Scientist: The target is a polymerase nucleotidyl transferase domain-containing protein from Treponema, possibly just one domain of it: MVELSKWGSIMINKEIFEIRDRFLEAVKPQKIILFGSYAKNSFTEDSDYDFYLIMPDDTKNVLHSAQKAYLSLIDMDTKPVDIVVNTAAVFEKRSKMPTLERLVAQDGVVIYE

The starting design is an 83-residue minibinder: DIAEEVAEFAEEIYRLLPRRRRVFFVEIYARNDIYVLIFRFRDRDGERKILILIITLDPFGTVRIRFRSWDLLLRRLLRRRDQ

Predicted complex (target, then binder):
């Protein structure tokens, strides 16, 4: 029930999936993970959306990828969005350490792969 | 150069916000791989708005872009005082 109710809350939030689609159009991520309060179903009216974009390992400029992802939302009327970006190899390595990536791997919900 | 990429990003945001007449202050602060971009502008209703972006880079190249707006911060502060 816990997994189903968390997923159900995310599935009805059209804004999360519009943001996902904008990211996909702007950059070619390998995976997108929703994390933070929305992934844990602990959000409030003031909560940000938190997304981790996992890029292919041949990505040359992670900063540029993050900038493109943000720009894809510039004309969207939505709540604040935090965007975190790195490659699959770095995400995997850091997920085994006490890092943000470990929390994302533990608590996040994959919304694209 | 990271600072140059961030400055170009700020210029691109400036061009995408409503007409340049409505953007009347752009400021960039940079310290220790943290870049804070502040845009002061008027929205379509004429209300003053502040867009704050915080870009952080860590030693492993992880990039985080955080959006903050003054209206959201002010709402949070007013909510606390009302209780």
């Amino acid at each position: 029930m816990v997994e189903l109710s968390k997923w159900g809350s995310i599935m009805i939030n059209k804004e999360i999936f519009e943001i996902r689609d904008r990211f996909l159009e702007a950059v070619k991520p390998q995976k997108i993970i929703l994390f933070g309060s929305y992934a844990k179903n602990s959000f409030t009216e003031d909560s940000d959306y938190d997304f981790y974009l996992i890029m292919p390992d041949d990505t040359k400029n992670v900063l540029h990828s993050a900038q493109k992802a943000y720009l894809s939302l510039i004309d969207m009327d939505t709540k604040p969005v935090d965007i975190v970006v790195n490659t699959a190899a770095v995400f995997e390595k850091r997920s085994k350490m006490p890092t943000l990536e470990r929390l994302v791997a533990q608590d996040g919900v994959v919304i694209y792969e | 150069d990271i600072a140059e990429e961030v400055a170009e990003f700020a210029e691109e945001i400036y061009r995408l916000l409503p007409r340049r007449r409505r953007v009347f202050f752009v400021e960039i602060y940079a310290r220790n791989d943290i870049y804070v971009l502040i845009f002061r502008f008027r929205d379509r209703d004429g209300e003053r708005k502040i867009l704050i972006l915080i870009i952080t880079l860590d030693p492993f190249g992880t990039v985080r872009i955080r959006f903050r707006s003054w209206d959201l911060l002010l709402r949070r502060l007013l909510r606390r005082r009302d209780q």

Where does it sit?

Colleague: Its fourth strand pairs with the target strand carrying Ile83 and Val85, while its first helix lies against target Leu63, Gln67, Tyr70, Leu71 and Ile74. Salt bridges reach target residues including Asp48, Asp82 and Arg94. All structures and binding effects here are computed, and none has been tested experimentally.

Scientist: If the binder gets Val6→Ala + Val63→Asn, does predicted binding suffer?

Colleague: Yes, it suffers. Val6, in the first helix, only grazes target Gln67, and alanine loses that. Val63, in the fourth strand, nestles against target Val62, Leu63 and Ala66. Asparagine keeps the backbone pairing with target Val85 but loses Ala66. A polar group probably suits this greasy patch poorly, though either mutation could contribute.

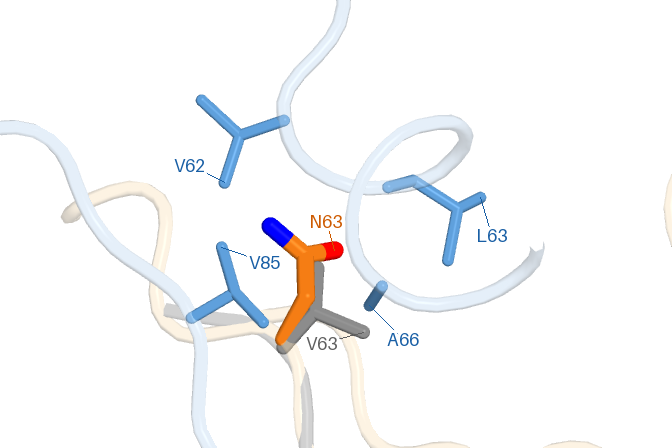
Val63→Asn beside target Val62, Leu63, Ala66 and Val85, with the old side chain gray, the new one orange and the target blue. The close-ups each come from a single predicted structure, whose polar contacts are dashed; the discussion ignores those that don't recur across predictions.

Scientist: Quick check on Asp58→Asn: predicted gain, loss or wash?

Colleague: A wash. This third-strand residue gives up its salt bridge with target Arg94 for a faint contact, so the bridge seems dispensable.

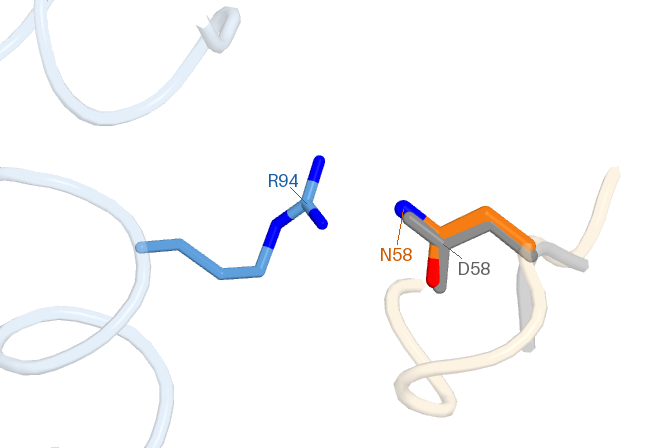
Asp58→Asn beside target Arg94.

Scientist: Summarise the expected binding consequence of Phe67→Ile.

Colleague: Essentially unaltered binding. This fourth-strand side chain trades contact with target Pro80 for Tyr70, one hydrophobic contact for another.

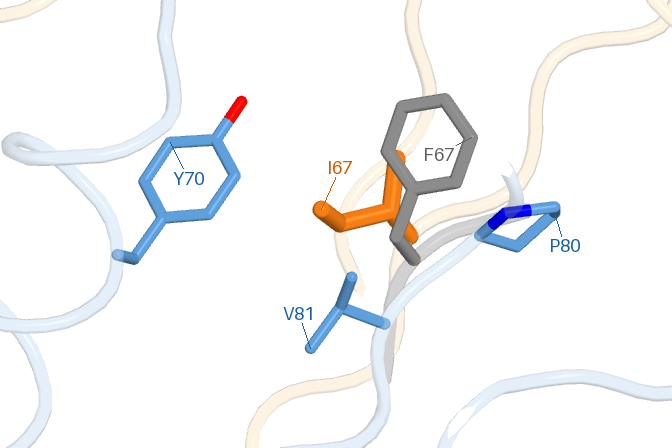
Phe67→Ile with target Tyr70, Pro80 and Val81.

Scientist: With Phe67→Asn, would modelled binding suffer?

Colleague: No, it improves, and this mutant becomes the running best. Asparagine keeps the contact with target Pro80 and adds a hydrogen bond to the backbone of target Val81. Neither phenylalanine nor isoleucine has a side chain that can make that bond, which plausibly explains the gain.

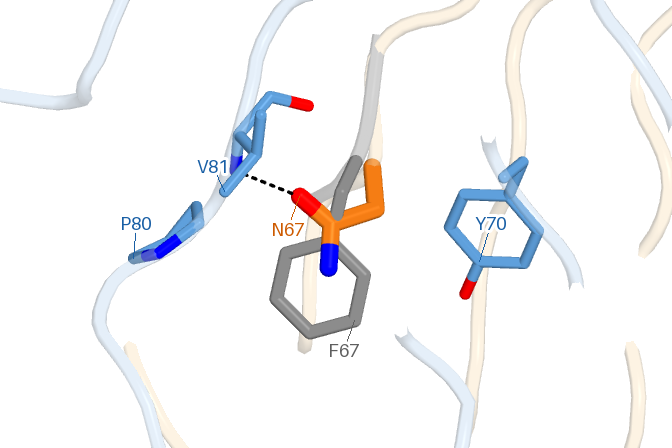
Phe67→Asn with target Tyr70, Pro80 and Val81.

Scientist: On that background, is Glu5→Gln a gain, loss or wash?

Colleague: A predicted wash. Either side chain reaches from the first helix to hydrogen-bond with target Asn61 and rest against Leu63. Neither contact requires a charge.

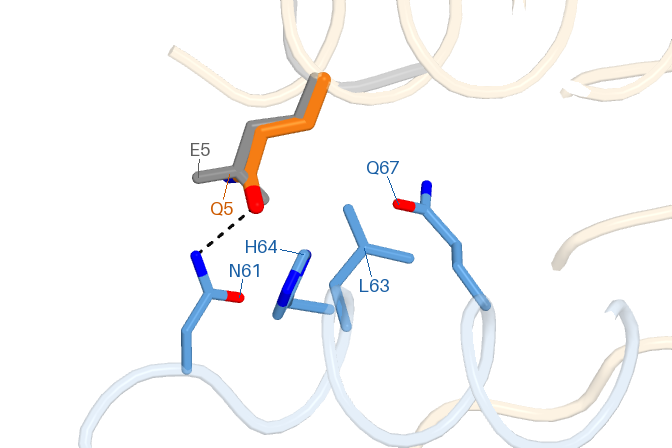
Glu5→Gln with target Asn61, Leu63, His64 and Gln67.

Scientist: Sum up the prediction for Pro18→Ser + Asn32→Gly.

Colleague: Enhanced binding, so both join the running best. Neither position, in the first helix and a loop respectively, holds a target contact before or after. Binder Asn67 does gain a backbone-to-backbone hydrogen bond with target Val81. The mutations may ease the binder's fold, but I can't separate their effects.

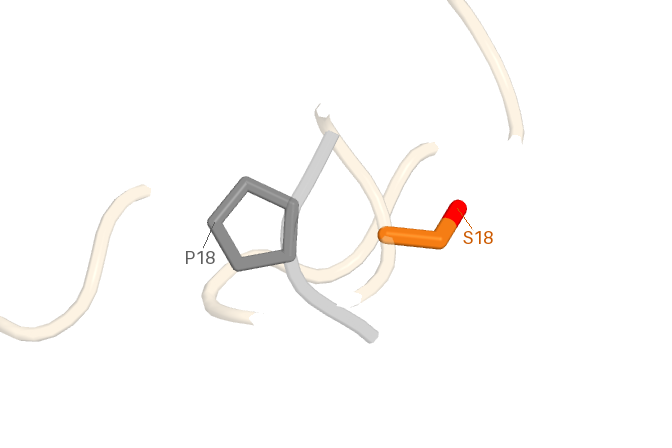
Pro18→Ser, with no target residue close enough to draw.

Scientist: Would Leu53→Phe + Gly61→Asn hurt predicted binding?

Colleague: Yes, badly. Position 53, in the third strand, still leans on target Tyr70. Position 61, in the fourth, still just brushes target Val62, Val85 and Asn86. Binder Arg64 stops packing against target Asp82, but these contacts hardly explain so large a drop. Added bulk or the loss of glycine's backbone freedom might.

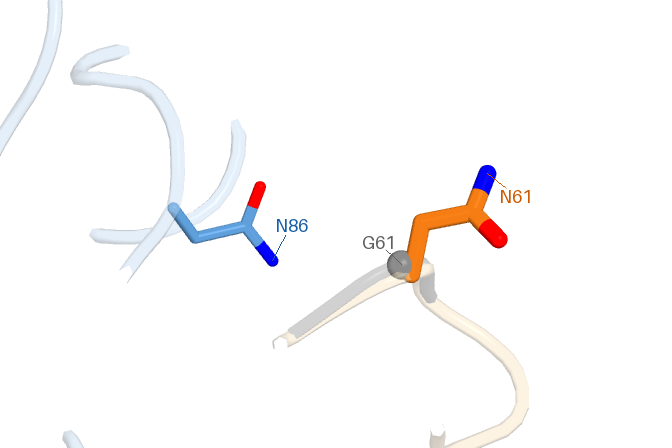
Gly61→Asn beside target Asn86.

Scientist: Phe9→Pro + Phe60→Leu: gain, loss or wash?

Colleague: A large predicted loss, with no reliable placement of the binder. Beforehand, Phe9 covers target Gln67, Tyr70 and Leu71, while Phe60, in a loop, lies against target Arg94 and bonds to Asn86 through its backbone. Proline could disrupt the first helix, but its effect isn't isolated.

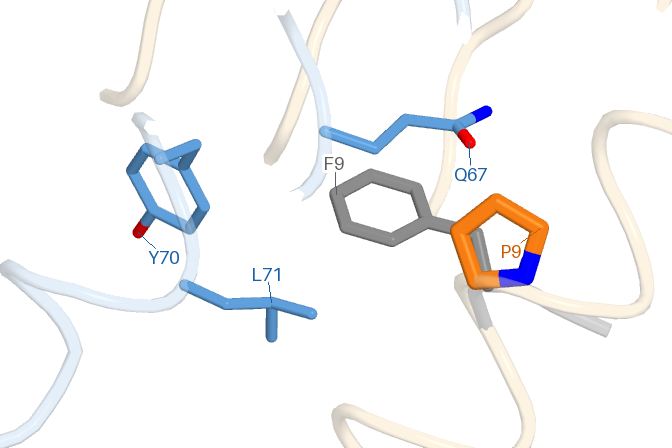
Phe9→Pro with target Gln67, Tyr70 and Leu71.

Scientist: What is expected from Glu5→Gln on the present running best?

Colleague: Unaltered binding. The contacts with target Asn61 and Leu63 persist. Binder Asn67 loses its backbone-to-backbone bond with target Val81, at no evident cost, so that bond alone may matter little.

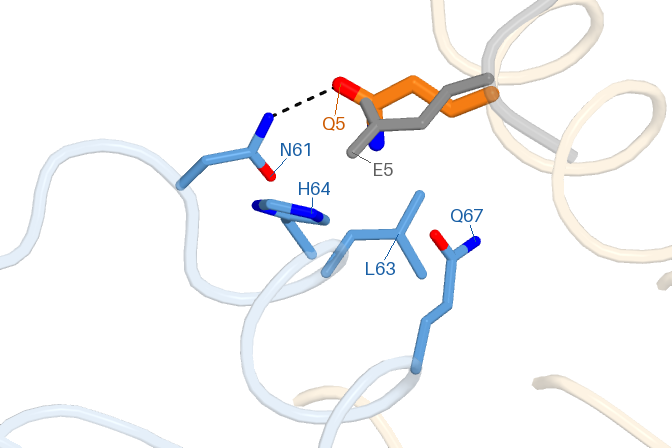
Glu5→Gln with target Asn61, Leu63, His64 and Gln67.

Scientist: If we make Phe9→Val + Arg68→Asn, does binding suffer in the model?

Colleague: Yes, severely. Valine touches target Leu63 and Gln67 but no longer Tyr70 or Leu71, and binder Glu5 loses its contacts. In the fourth strand, Asn68 gives up arginine's salt bridge with target Asp48. Lost hydrophobic cover and lost charge pairing could both matter.

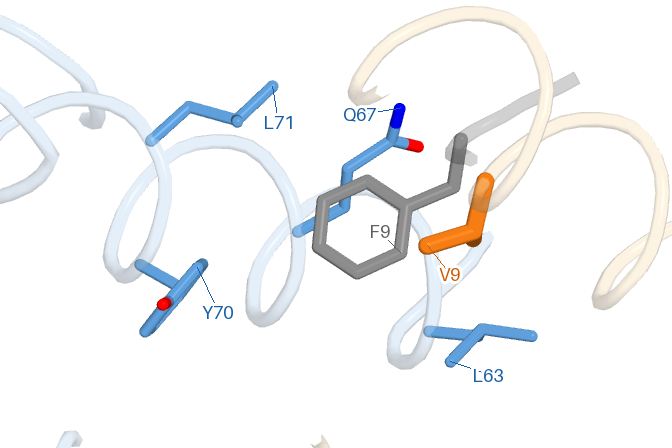
Phe9→Val with target Leu63, Gln67, Tyr70 and Leu71.

Scientist: Quick check on Phe9→Leu + Asp58→Arg: which way does it go?

Colleague: A large predicted loss. Leucine keeps target Gln67 and Leu71 but misses Tyr70, and Arg58 puts a positive charge beside target Arg94. Since removing the charge at 58 is tolerated, I suspect repulsion, the missing aromatic ring, or both.

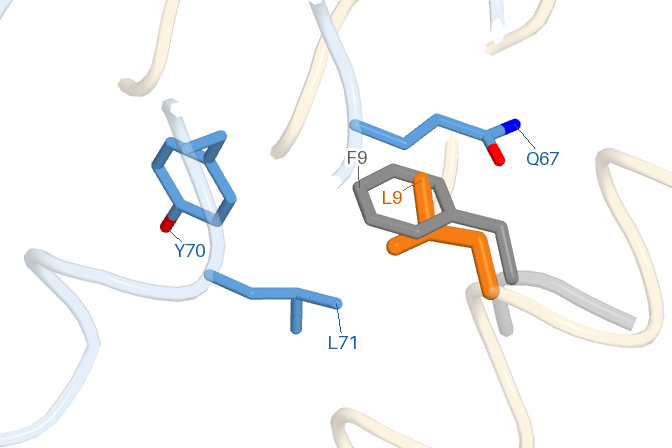
Phe9→Leu with target Gln67, Tyr70 and Leu71.

Scientist: Summarise the modelled effect of Leu16→Val + Gly61→Leu.

Colleague: Greatly reduced binding. Position 16, in the first helix, keeps its contact with target Ile74. Leu61 now presses against target Val62 and Leu63, but binder Phe60 and Thr62 lose their hydrogen bonds to target Asn86, and Asp58 loses its salt bridge. The new bulk may displace that stretch of the binder.

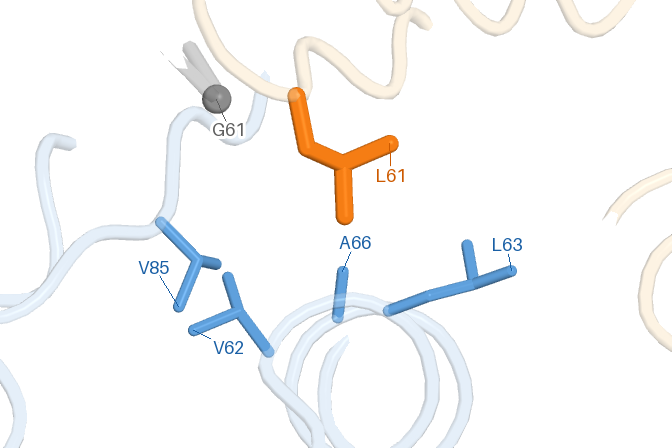
Gly61→Leu, with the old binder laid onto the new pose, beside target Val62, Leu63, Ala66 and Val85.

Scientist: Would Phe25→Ala + Ser69→Ile weaken predicted binding?

Colleague: No, it strengthens it, and both join the running best. These positions, in the first and fourth strands, have no lasting target contact before or after, so contacts don't explain it. Isoleucine favors strands and might steady the sheet, but neither mutation appears alone.

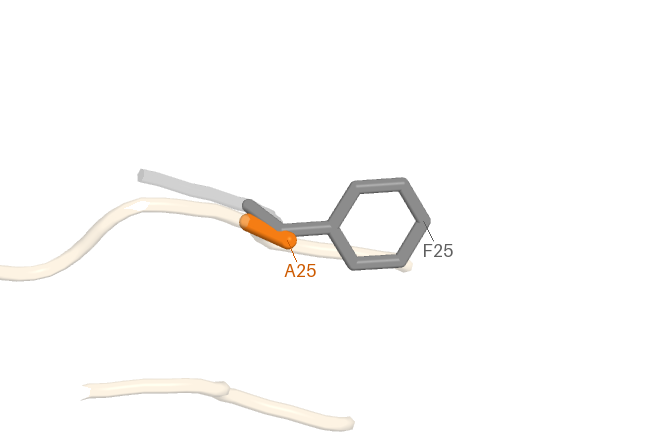
Phe25→Ala, with no target residue close enough to draw.

Scientist: Pro59→Asp + Phe60→Glu: gain, loss or wash?

Colleague: A predicted wash. In this loop, Asp59 makes a faint new contact with target Arg94. Glu60 keeps the backbone bond to target Asn86 and the packing against Arg94, and adds salt bridges with Lys93 and Arg94. Charge pairing may simply stand in for the ring.

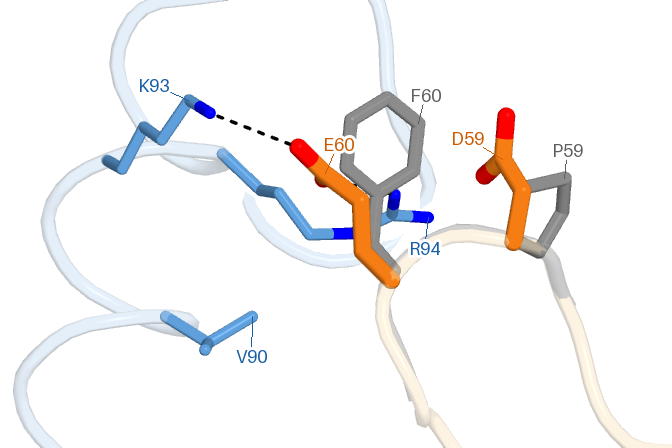
Pro59→Asp + Phe60→Glu with target Val90, Lys93 and Arg94.

Scientist: And the expected consequence of Ile55→Phe + Phe60→Glu?

Colleague: Greatly reduced binding. Position 55, in the third strand, loses its slight contact with target Leu63. Glu60 forms a salt bridge with target Arg94, but the packing there and the bond to Asn86 are gone. Because the previous mutant tolerates Glu60, bulky Phe55 is the likelier cause, although Asp59 is also absent here.

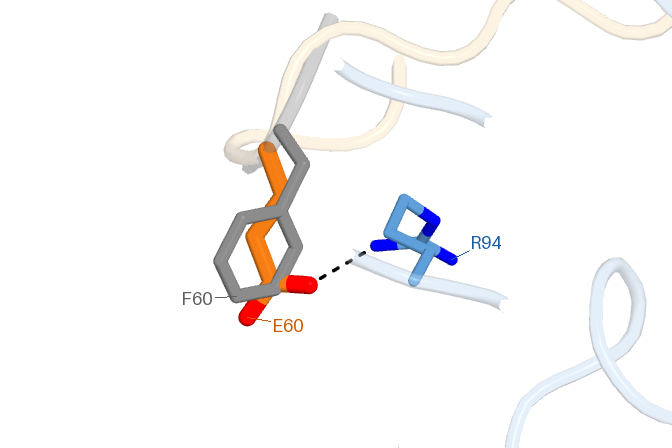
Phe60→Glu beside target Arg94.

Scientist: If Glu5→Gln goes onto this running best, does binding suffer?

Colleague: No, it is predicted to hold steady, again keeping the contacts with target Asn61 and Leu63. Glu5 stays.

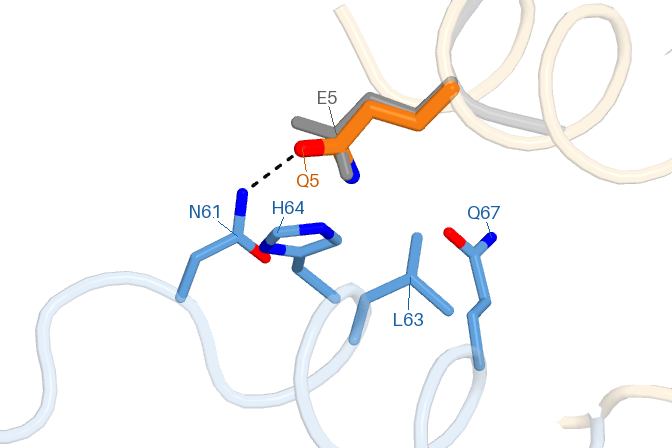
Glu5→Gln with target Asn61, Leu63, His64 and Gln67.

Scientist: Which design comes out best overall?

Colleague: The one carrying Pro18→Ser + Phe25→Ala + Asn32→Gly + Phe67→Asn + Ser69→Ile. Its predicted binding is far better than the starting design's, and its interface is modelled with confidence: DIAEEVAEFAEEIYRLLSRRRRVFAVEIYARGDIYVLIFRFRDRDGERKILILIITLDPFGTVRIRNRIWDLLLRRLLRRRDQ

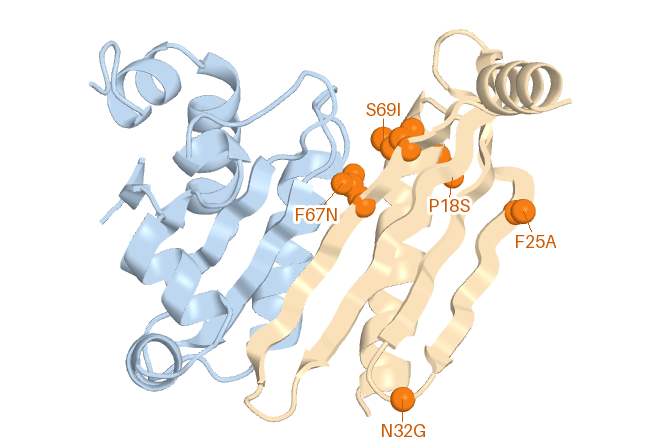
The whole final complex, with the target pale blue, the binder pale orange and the side chains that differ from the start as orange spheres.

Scientist: So what does this target want from a binder?

Colleague: The predictions favor a strand paired with target Val81, Ile83 and Val85, with hydrophobic side chains at binder positions 63 and 65 and asparagine at 67 to bond with the target's backbone. Alongside it, they favor hydrophobic cover for target Tyr70, Leu71 and Ile74, supplied by binder Phe9, Leu16, Leu17 and Leu53. The best design also keeps binder Arg64 and Arg68 opposite target Asp82 and Asp48, and the hydrogen bonds from binder positions 60 and 62 to target Asn86.

Binder position 5 accepts glutamate or glutamine, 58 aspartate or asparagine, and 60 phenylalanine or, alongside Asp59, glutamate. Positions away from the interface also appear to matter.

The warnings all come from paired mutations, so they are less certain. They argue against replacing binder Phe9 or Gly61, adding bulk at 53 or 55, making 63 polar, removing Arg68, or placing a positive charge near target Arg94.